The pentapeptide repeat-containing protein from Poribacteria bacterium offers a binder a chemically mixed site, built from loops. Exposed aromatic rings sit alongside small polar side chains and charges of both signs, so a partner has to cover greasy surface without stranding the polar groups next to it.

The target sequence is: MEVNGYAIEPGSNLFAANLSSAELSNAPLRSAILRSASLQGATLEGATLCAADMRQAILTDASFEKAHLAGANMSSSFLYRANLTEADLRDVLLGEAELGEAVLRRADLRGADMRDAKLEGAVLTGATLEDARLEGAVYTDGTQFPIGFDPSQAGMVHA

The starting design, a 64-residue minibinder, is: NILLRIAKKMLKIAEDETEEKLEEIEENDDDDEEEREKQLKKLVQMAKNYAEYLIELIKEALEE

Predicted structure:
């Protein structure tokens, strides 16, 4: 598979790739290197991104609906308004990620490391947060949590 | 403003990543001009990605 001149396959080296607005639904990107890439506005519904390295990537407005992101490294990435509805995010690294207004409805975040993530206005209704680490993560009155979740007890910071 | 905070964070990341990559290019005293050119092109593309995102963040913040 090739998109915008980039090889799209497991383990692809896509460092700093410009994949803005790319159509990557169901793309096979397990263990791909996407550090500092732009995927702004890209469609990645159902894509396989398990164990991909997405540190510092621009993921704003991208759709990861039902994507397979287990164990991906998304630390310090920009996920403002990203759609992660029903994504598999088990054990994902999201430390310091910018998740403002991101939609994580029914996402599976079990074991996710979200320490110091910024979740202003994010929507996590129906998400599974068992064993997730949220110490230092920021929320606002606009942030929506699963029923029964207490952000202050999880160590989150109200902005 | 959340958009301006994101822009500031992005600028810091862009600065740190650019400095790190330039140091890597300088430390690789490599006679292979083709490889050095390839590394510089990737750095330029990284800078373009961050600059385009920064511009969009600022434009959106101005509309608020």
């Amino acid at each position: 598979m090739e998109v915008n001149g980039y090889a799209i396959e497991p383990g692809s080296n896509l460092f700093a790739a410009n994949l803005s607005s790319a159509e990557l639904s169901n793309a096979p990107l397990r263990s791909a290197i996407l550090r500092s890439a732009s995927l702004q506005g890209a469609t990645l519904e159902g894509a396989t991104l398990c164990a991909a390295d997405m540190r510092q990537a621009i993921l704003t407005d991208a759709s990861f609906e039902k994507a397979h992101l287990a164990g991906a490294n998304m630390s310090s990435s920009f996920l403002y308004r990203a759609n992660l509805t029903e994504a598999d995010l088990r054990d994902v690294l999201l430390g310091e990620a910018e998740l403002g207004e991101a939609v994580l409805r029914r996402a599976d975040l079990r074991g996710a490391d979200m320490r110091d993530a910024k979740l202003e206005g994010a929507v996590l209704t129906g998400a599974t947060l068992e064993d997730a680490r949220l110490e230092g993560a920021v929320y606002t009155d606009g942030t929506q949590f699963p029923i029964g979740f207490d952000p202050s007890q999880a160590g989150m910071v109200h902005a | 403003n959340i958009l301006l905070r994101i822009a500031k964070k992005m600028l810091k990341i862009a600065e740190d990543e650019t400095e790190e990559k330039l140091e890597e290019i300088e430390e690789n005293d490599d006679d292979d001009e083709e490889e050095r050119e390839k590394q510089l092109k990737k750095l330029v593309q990284m800078a373009k990605n961050y600059a385009e995102y920064l511009i969009e963040l600022i434009k959106e913040a101005l509309e608020e």

All structures and effects described here are computed predictions, evaluated at the interface, and none is a measurement.

The binder uses two helices. Helix 1 runs across target F78 and Y80 and brings R5 and K9 up to the target's acidic E98. Helix 2 presents N49, Y50 and Y53 to the loops around target S36 and I58. Swaps always refer to the binder, and each variant is compared with the template, meaning the best design so far.

The first variant is R5H/N49F. R5 forms salt bridges with target E98 and E120, while N49 hydrogen-bonds to the backbone of target A16 and S36. Predicted affinity falls sharply. No reliable pose emerges, so the new contacts are unknown. Losing both a positive charge and a backbone-binding amide is a plausible cause.

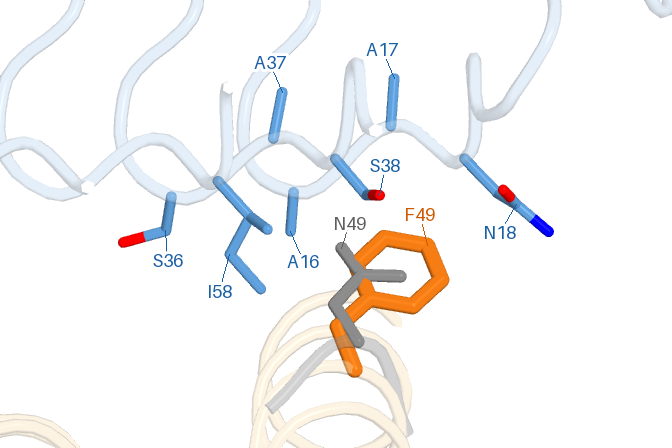
N49F near target A16, S36 and S38, with the old side chain in gray, the new one in orange and target residues in blue. In every panel, a dashed line is a polar contact in that particular model; only those that persist from model to model count as bonds in the text.

I2R/Q45I replaces an isoleucine resting against target Y80 and E120, and a glutamine that only grazes target A16 and N18. It ranks worse. R2 and I45 make only glancing contacts, and binder L3 and I6 also lose Y80, which suggests that the nonpolar cover over that ring has loosened.

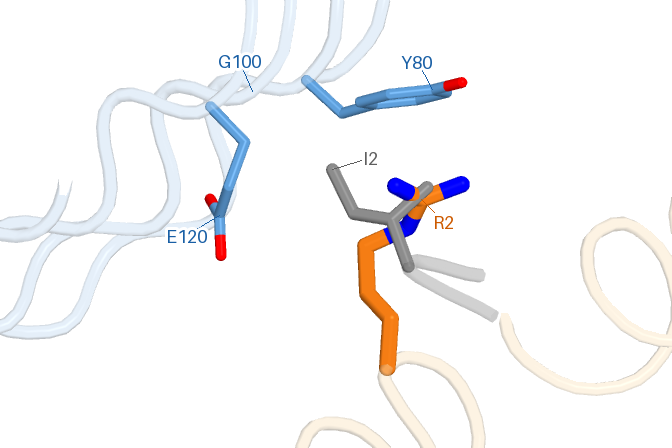
I2R beside target Y80, G100 and E120.

In E17L/Q45L, both old residues are marginal, with E17 just reaching target S36 and Q56. Computed binding goes down. L17 settles against target Q56, L45 brushes target A16, and binder E20 gains a salt bridge to target R35. These contacts do not explain the drop.

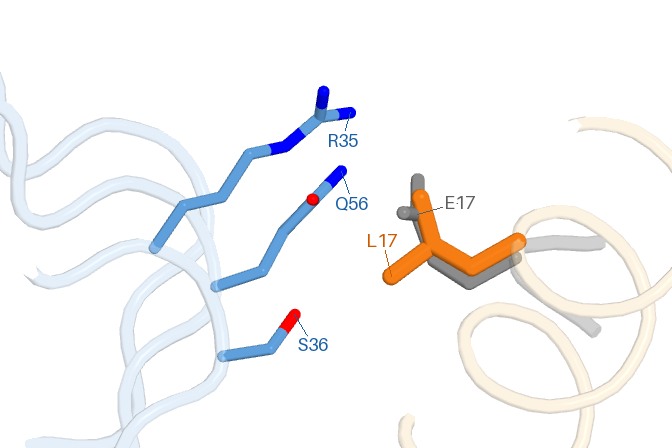
E17L with target R35, S36 and Q56.

E17I/K42Y/Y53H changes E17 again, along with K42, which lies against target F15, and Y53, which contacts target Q40, I58 and F78 and hydrogen-bonds to target T60. The prediction is essentially unchanged. I17 stays peripheral and Y42 keeps F15. H53 gives up F78 but bonds to both Q40 and T60, so a smaller polar ring seems workable here.

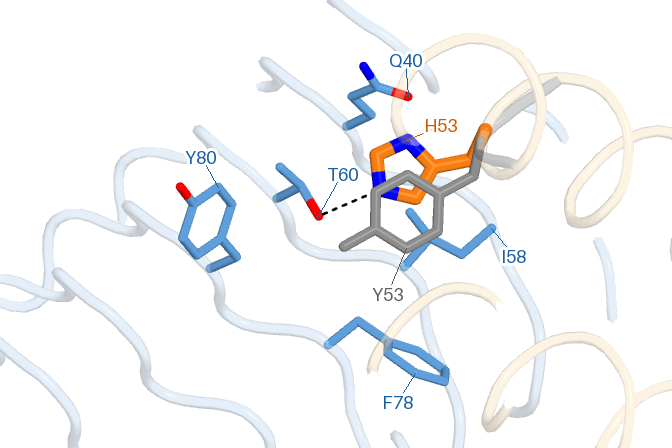
Y53H among target Q40, I58, T60, F78 and Y80.

I6Q/E17N pairs another swap at 17 with one at the isoleucine spanning target F78, Y80 and E98. This variant comes out behind in the prediction. Q6 touches the same three residues, and N17 adds hydrogen bonds to target S36 and Q56. A likely cost is placing an amide against two aromatic rings, where it sheds water for little return.

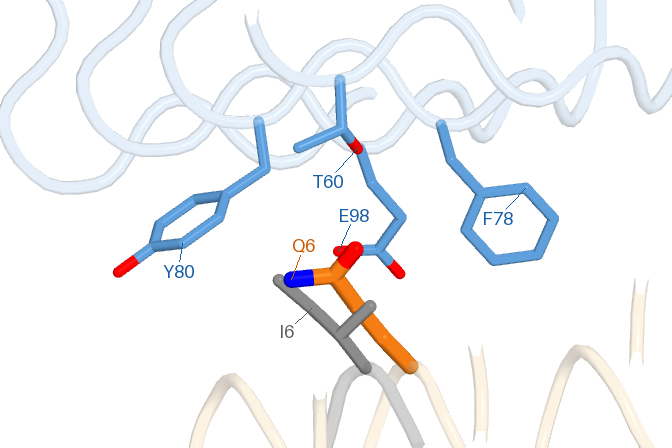
I6Q with target F78, Y80 and E98.

E17D/E56P/E60Q shortens E17 and alters two helix 2 glutamates: E56 hydrogen-bonds to target Q40, and E60 pairs with target R81. It ranks far worse. D17 bonds to target S36, but P56 loses contact and Q60 hardly reaches R81. Proline cannot donate a helical backbone hydrogen bond, and the resulting distortion could explain why binder Y50 and Y53 lose contacts too.

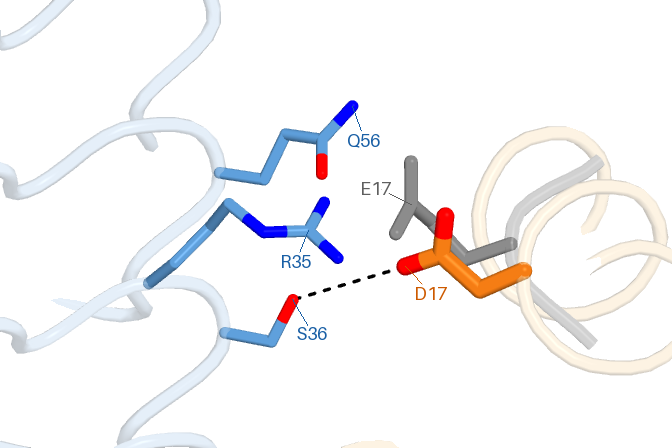
E17D near target R35, S36 and Q56.

N49E/Y50F changes the backbone-binding asparagine and its neighbor, which hydrogen-bonds to target S36 and the backbone of target Q56 while leaning on target I58. The pair is computed to be strongly unfavorable. F50 keeps only I58, and E49 bonds to target N18 in place of its old partners. A carboxylate cannot donate to backbone carbonyls as an amide can, which may account for much of the loss.

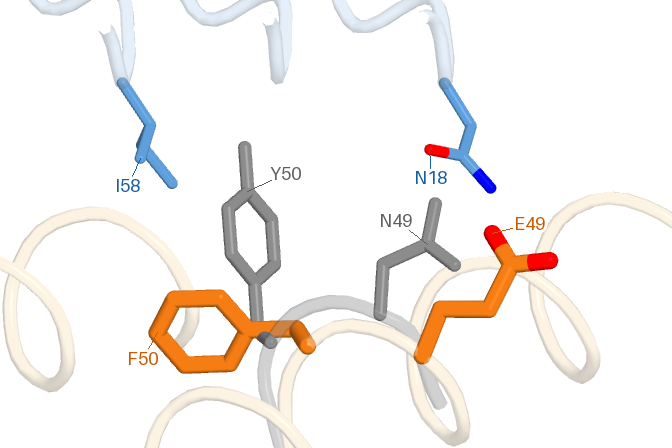
N49E and Y50F with target N18 and I58, the old binder laid onto the new pose.

In E15I/K42Q/A47V, only K42 has a steady target contact, with F15. Predicted affinity rises, and this becomes the template. Q42 still meets F15, while I15 and V47 stay off the target. Binder K21 no longer sits near the like charge of target R35, but that also happened with E17I/K42Y/Y53H, without a net gain. Better packing within the binder is possible, though the contacts leave the cause open.

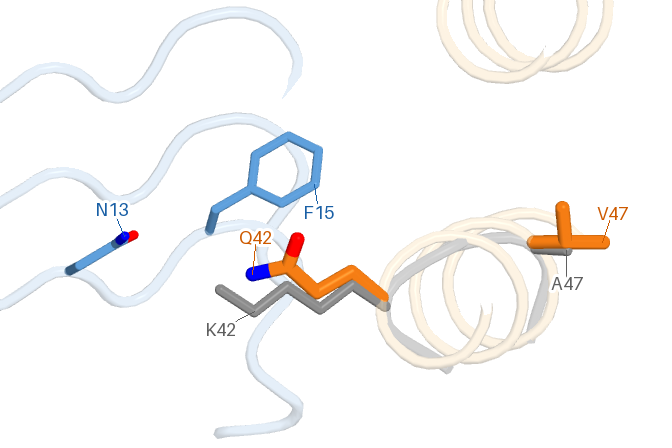
K42Q and A47V, shown with target N13 and F15.

Y50H/Y53H replaces the tyrosine bonded to target S36 and the one reaching from target Q40 to F78. The result ranks worse. H50 touches S36 and target I58 without the hydrogen bond, H53 again trades F78 for a bond to Q40, and binder M46 loses S36. Since Y53H appeared in a neutral variant, position 50 or the shrinking of both rings together is the likelier cause.

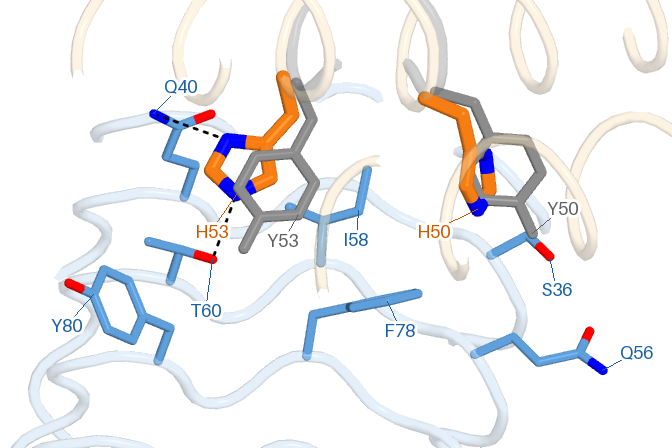
Y50H and Y53H with target S36, Q40, I58, T60 and F78.

R5Q/E60L removes the charges that pair with target E98 and E120 on one helix and target R81 on the other. Computed binding goes down. Q5 merely skims E120 and L60 has no steady partner. The missing salt bridges are the natural explanation, though their shares cannot be separated.

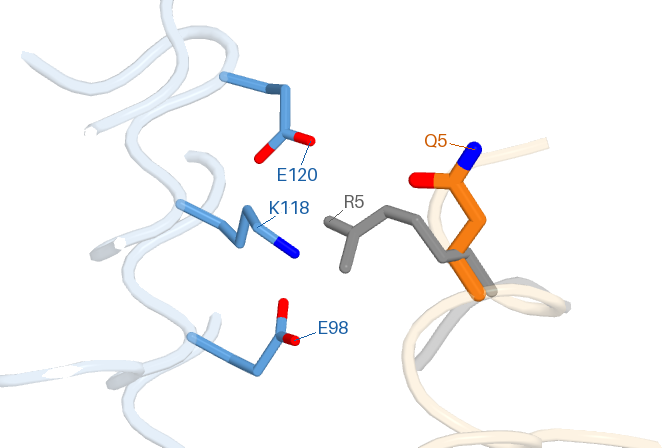
R5Q beside target E98, K118 and E120.

I2T/I13N swaps two isoleucines, one against target Y80 and E120, the other against target Q56 and F78. It comes out far behind in the prediction. T2 leaves the interface and N13 keeps only faint contacts. These polar side chains probably leave the two aromatic rings poorly covered.

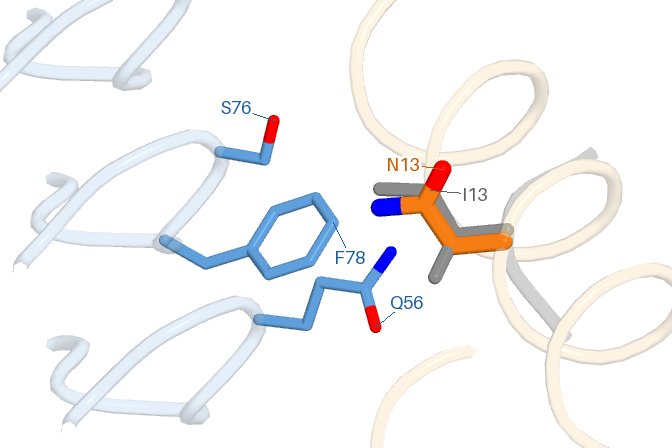
I13N near target Q56, S76 and F78.

Q45H/E56D changes the glutamine grazing target A16 and N18 and the glutamate bonded to target Q40. The ranking hardly moves. H45 rests on A16 as binder M46 loses it, and the shorter D56 gives up the hydrogen bond. Either that bond is worth little or the effects offset.

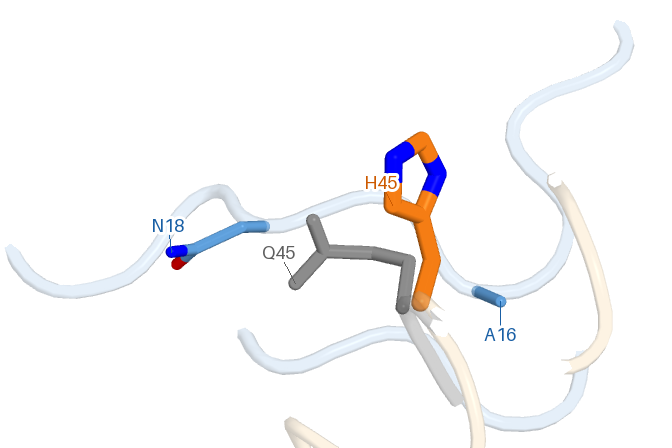
Q45H with target A16 and N18.

R5Y/N49H/E56D revisits the arginine bridging target E98 and E120, the asparagine on the backbone of target A16 and S36, and the bond to target Q40. Predicted affinity falls steeply. Y5 keeps only target K118, and D56 again just reaches Q40. H49 makes many contacts, including backbone bonds to target A16 and A17, but loses S36. E56D was part of a neutral variant, so suspicion falls on positions 5 and 49.

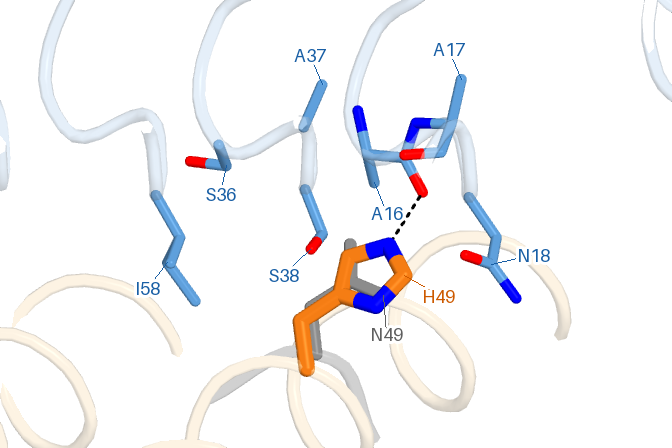
N49H among target A16, A17, N18, S36, A37 and S38.

L3Q/Q42M alters the residues lying against target Y80 and F15, respectively. Computed binding holds about level. Both contacts survive, suggesting that these positions accept polar and nonpolar side chains of similar length.

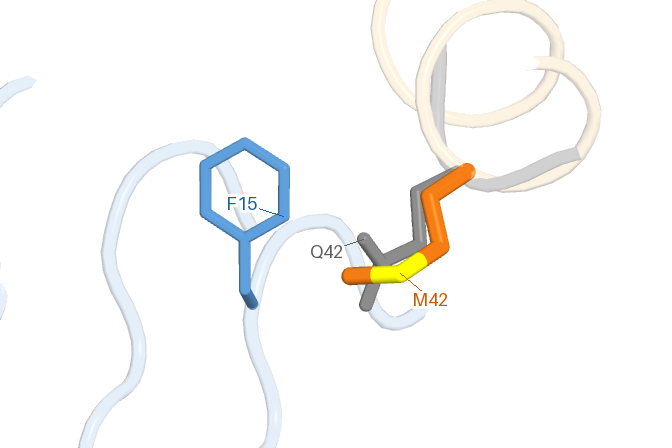
Q42M next to target F15.

E17H/Y50N replaces E17, which in this template forms a salt bridge with target R35, and the tyrosine contacting target S36 and I58. It ranks about the same. N50 scarcely reaches I58, while H17 meets target F15 and bonds to S36. H17 may be compensating, but Y50 is evidently not indispensable in the prediction.

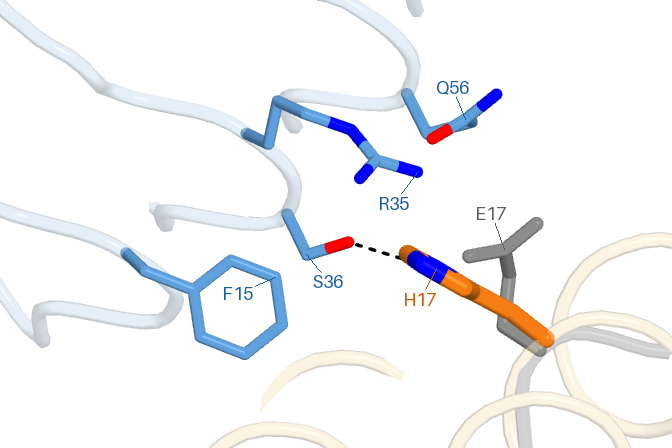
E17H with target F15, R35, S36 and Q56.

L3F/R5A enlarges the leucine on target Y80 and truncates the arginine paired with target E98 and E120. This is computed to be unfavorable. F3 keeps Y80, but A5 touches nothing steadily, and binder E60 loses its bridge to target R81. Lost charge pairing again looks responsible.

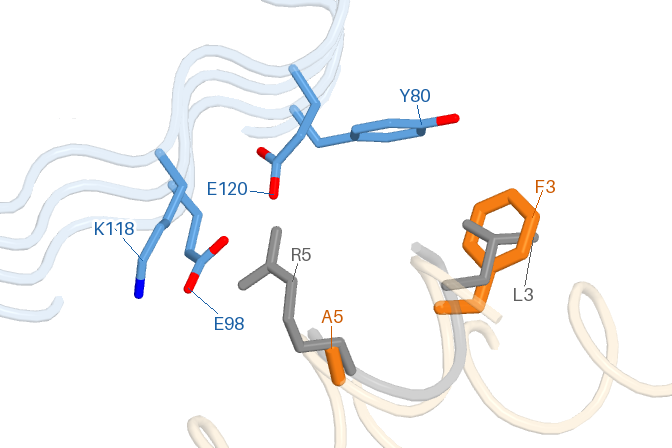
L3F and R5A with target Y80, E98, K118 and E120.

L3S/K9D/Q45Y changes the leucine on target Y80, the marginal Q45, and K9, which touches target F78, pairs with target E98 and bonds to the backbone of target E96. The variant ranks worse. S3 and Y45 make slight contact at most. D9 finds a salt bridge with target K118 but sits close to E98, so attraction there has probably turned into repulsion.

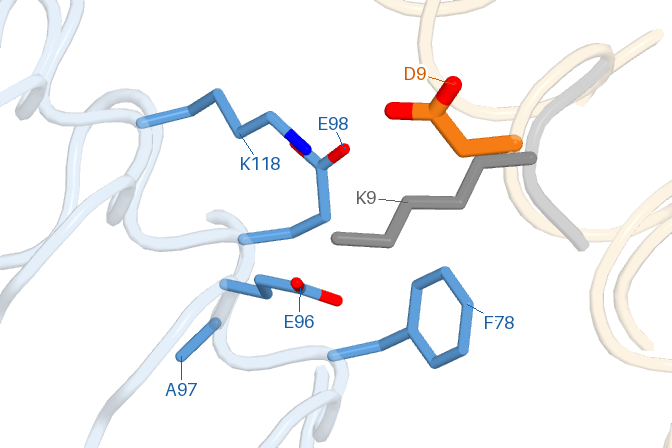
K9D near target F78, E96, E98 and K118.

I6L/M10A changes two hydrophobic residues touching target F78, with I6 also on target Y80. It comes out ahead in the prediction and becomes the template. L6 covers both rings and reaches target E98, A10 still contacts F78, and binder K9 gains target S76. Leucine and alanine both favor helices, and the smaller residue at 10 may let helix 1 seat more comfortably, but neither swap is tested alone.

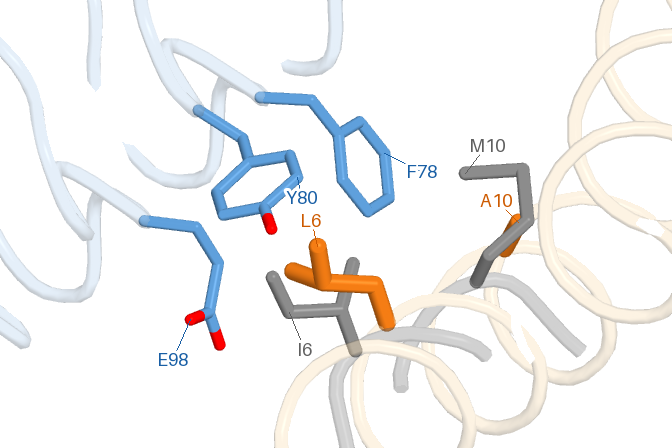
I6L and M10A against target F78, Y80 and E98.

That template is the best design overall, carrying I6L/M10A/E15I/K42Q/A47V. It ranks far better than the start, and its predicted interface is confident.

The final sequence is: NILLRLAKKALKIAIDETEEKLEEIEENDDDDEEEREKQLKQLVQMVKNYAEYLIELIKEALEE

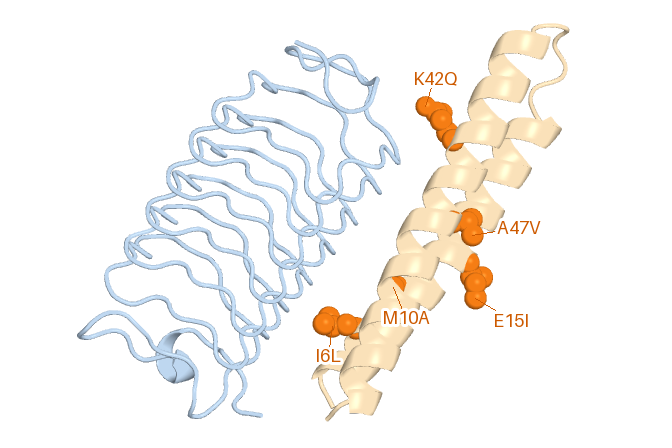
The final complex, with the target in pale blue, the binder in pale orange and side chains that differ from the start as orange spheres.

For this target, the predictions favor nonpolar cover over F78 and Y80, supplied by binder I2, L6 and I13, with room for a small alanine at 10. They favor positive side chains at binder 5 and 9, facing target E98 and E120, and asparagine at 49 to bond with the backbone of target A16 and S36. Every variant replacing R5 or N49 ranks worse, although each carries other swaps too.

Tyrosines at binder 50 and 53 suit the mixed surface around target S36, I58 and T60, with some latitude for replacing one. Glutamate at 60 complements target R81, while binder positions 3, 17 and 42 appear more forgiving. The predictions argue against polar residues at 2, 6 and 13, an acid at 9, proline within helix 2, and giving up the amide at 49, even for a side chain that touches more of the target.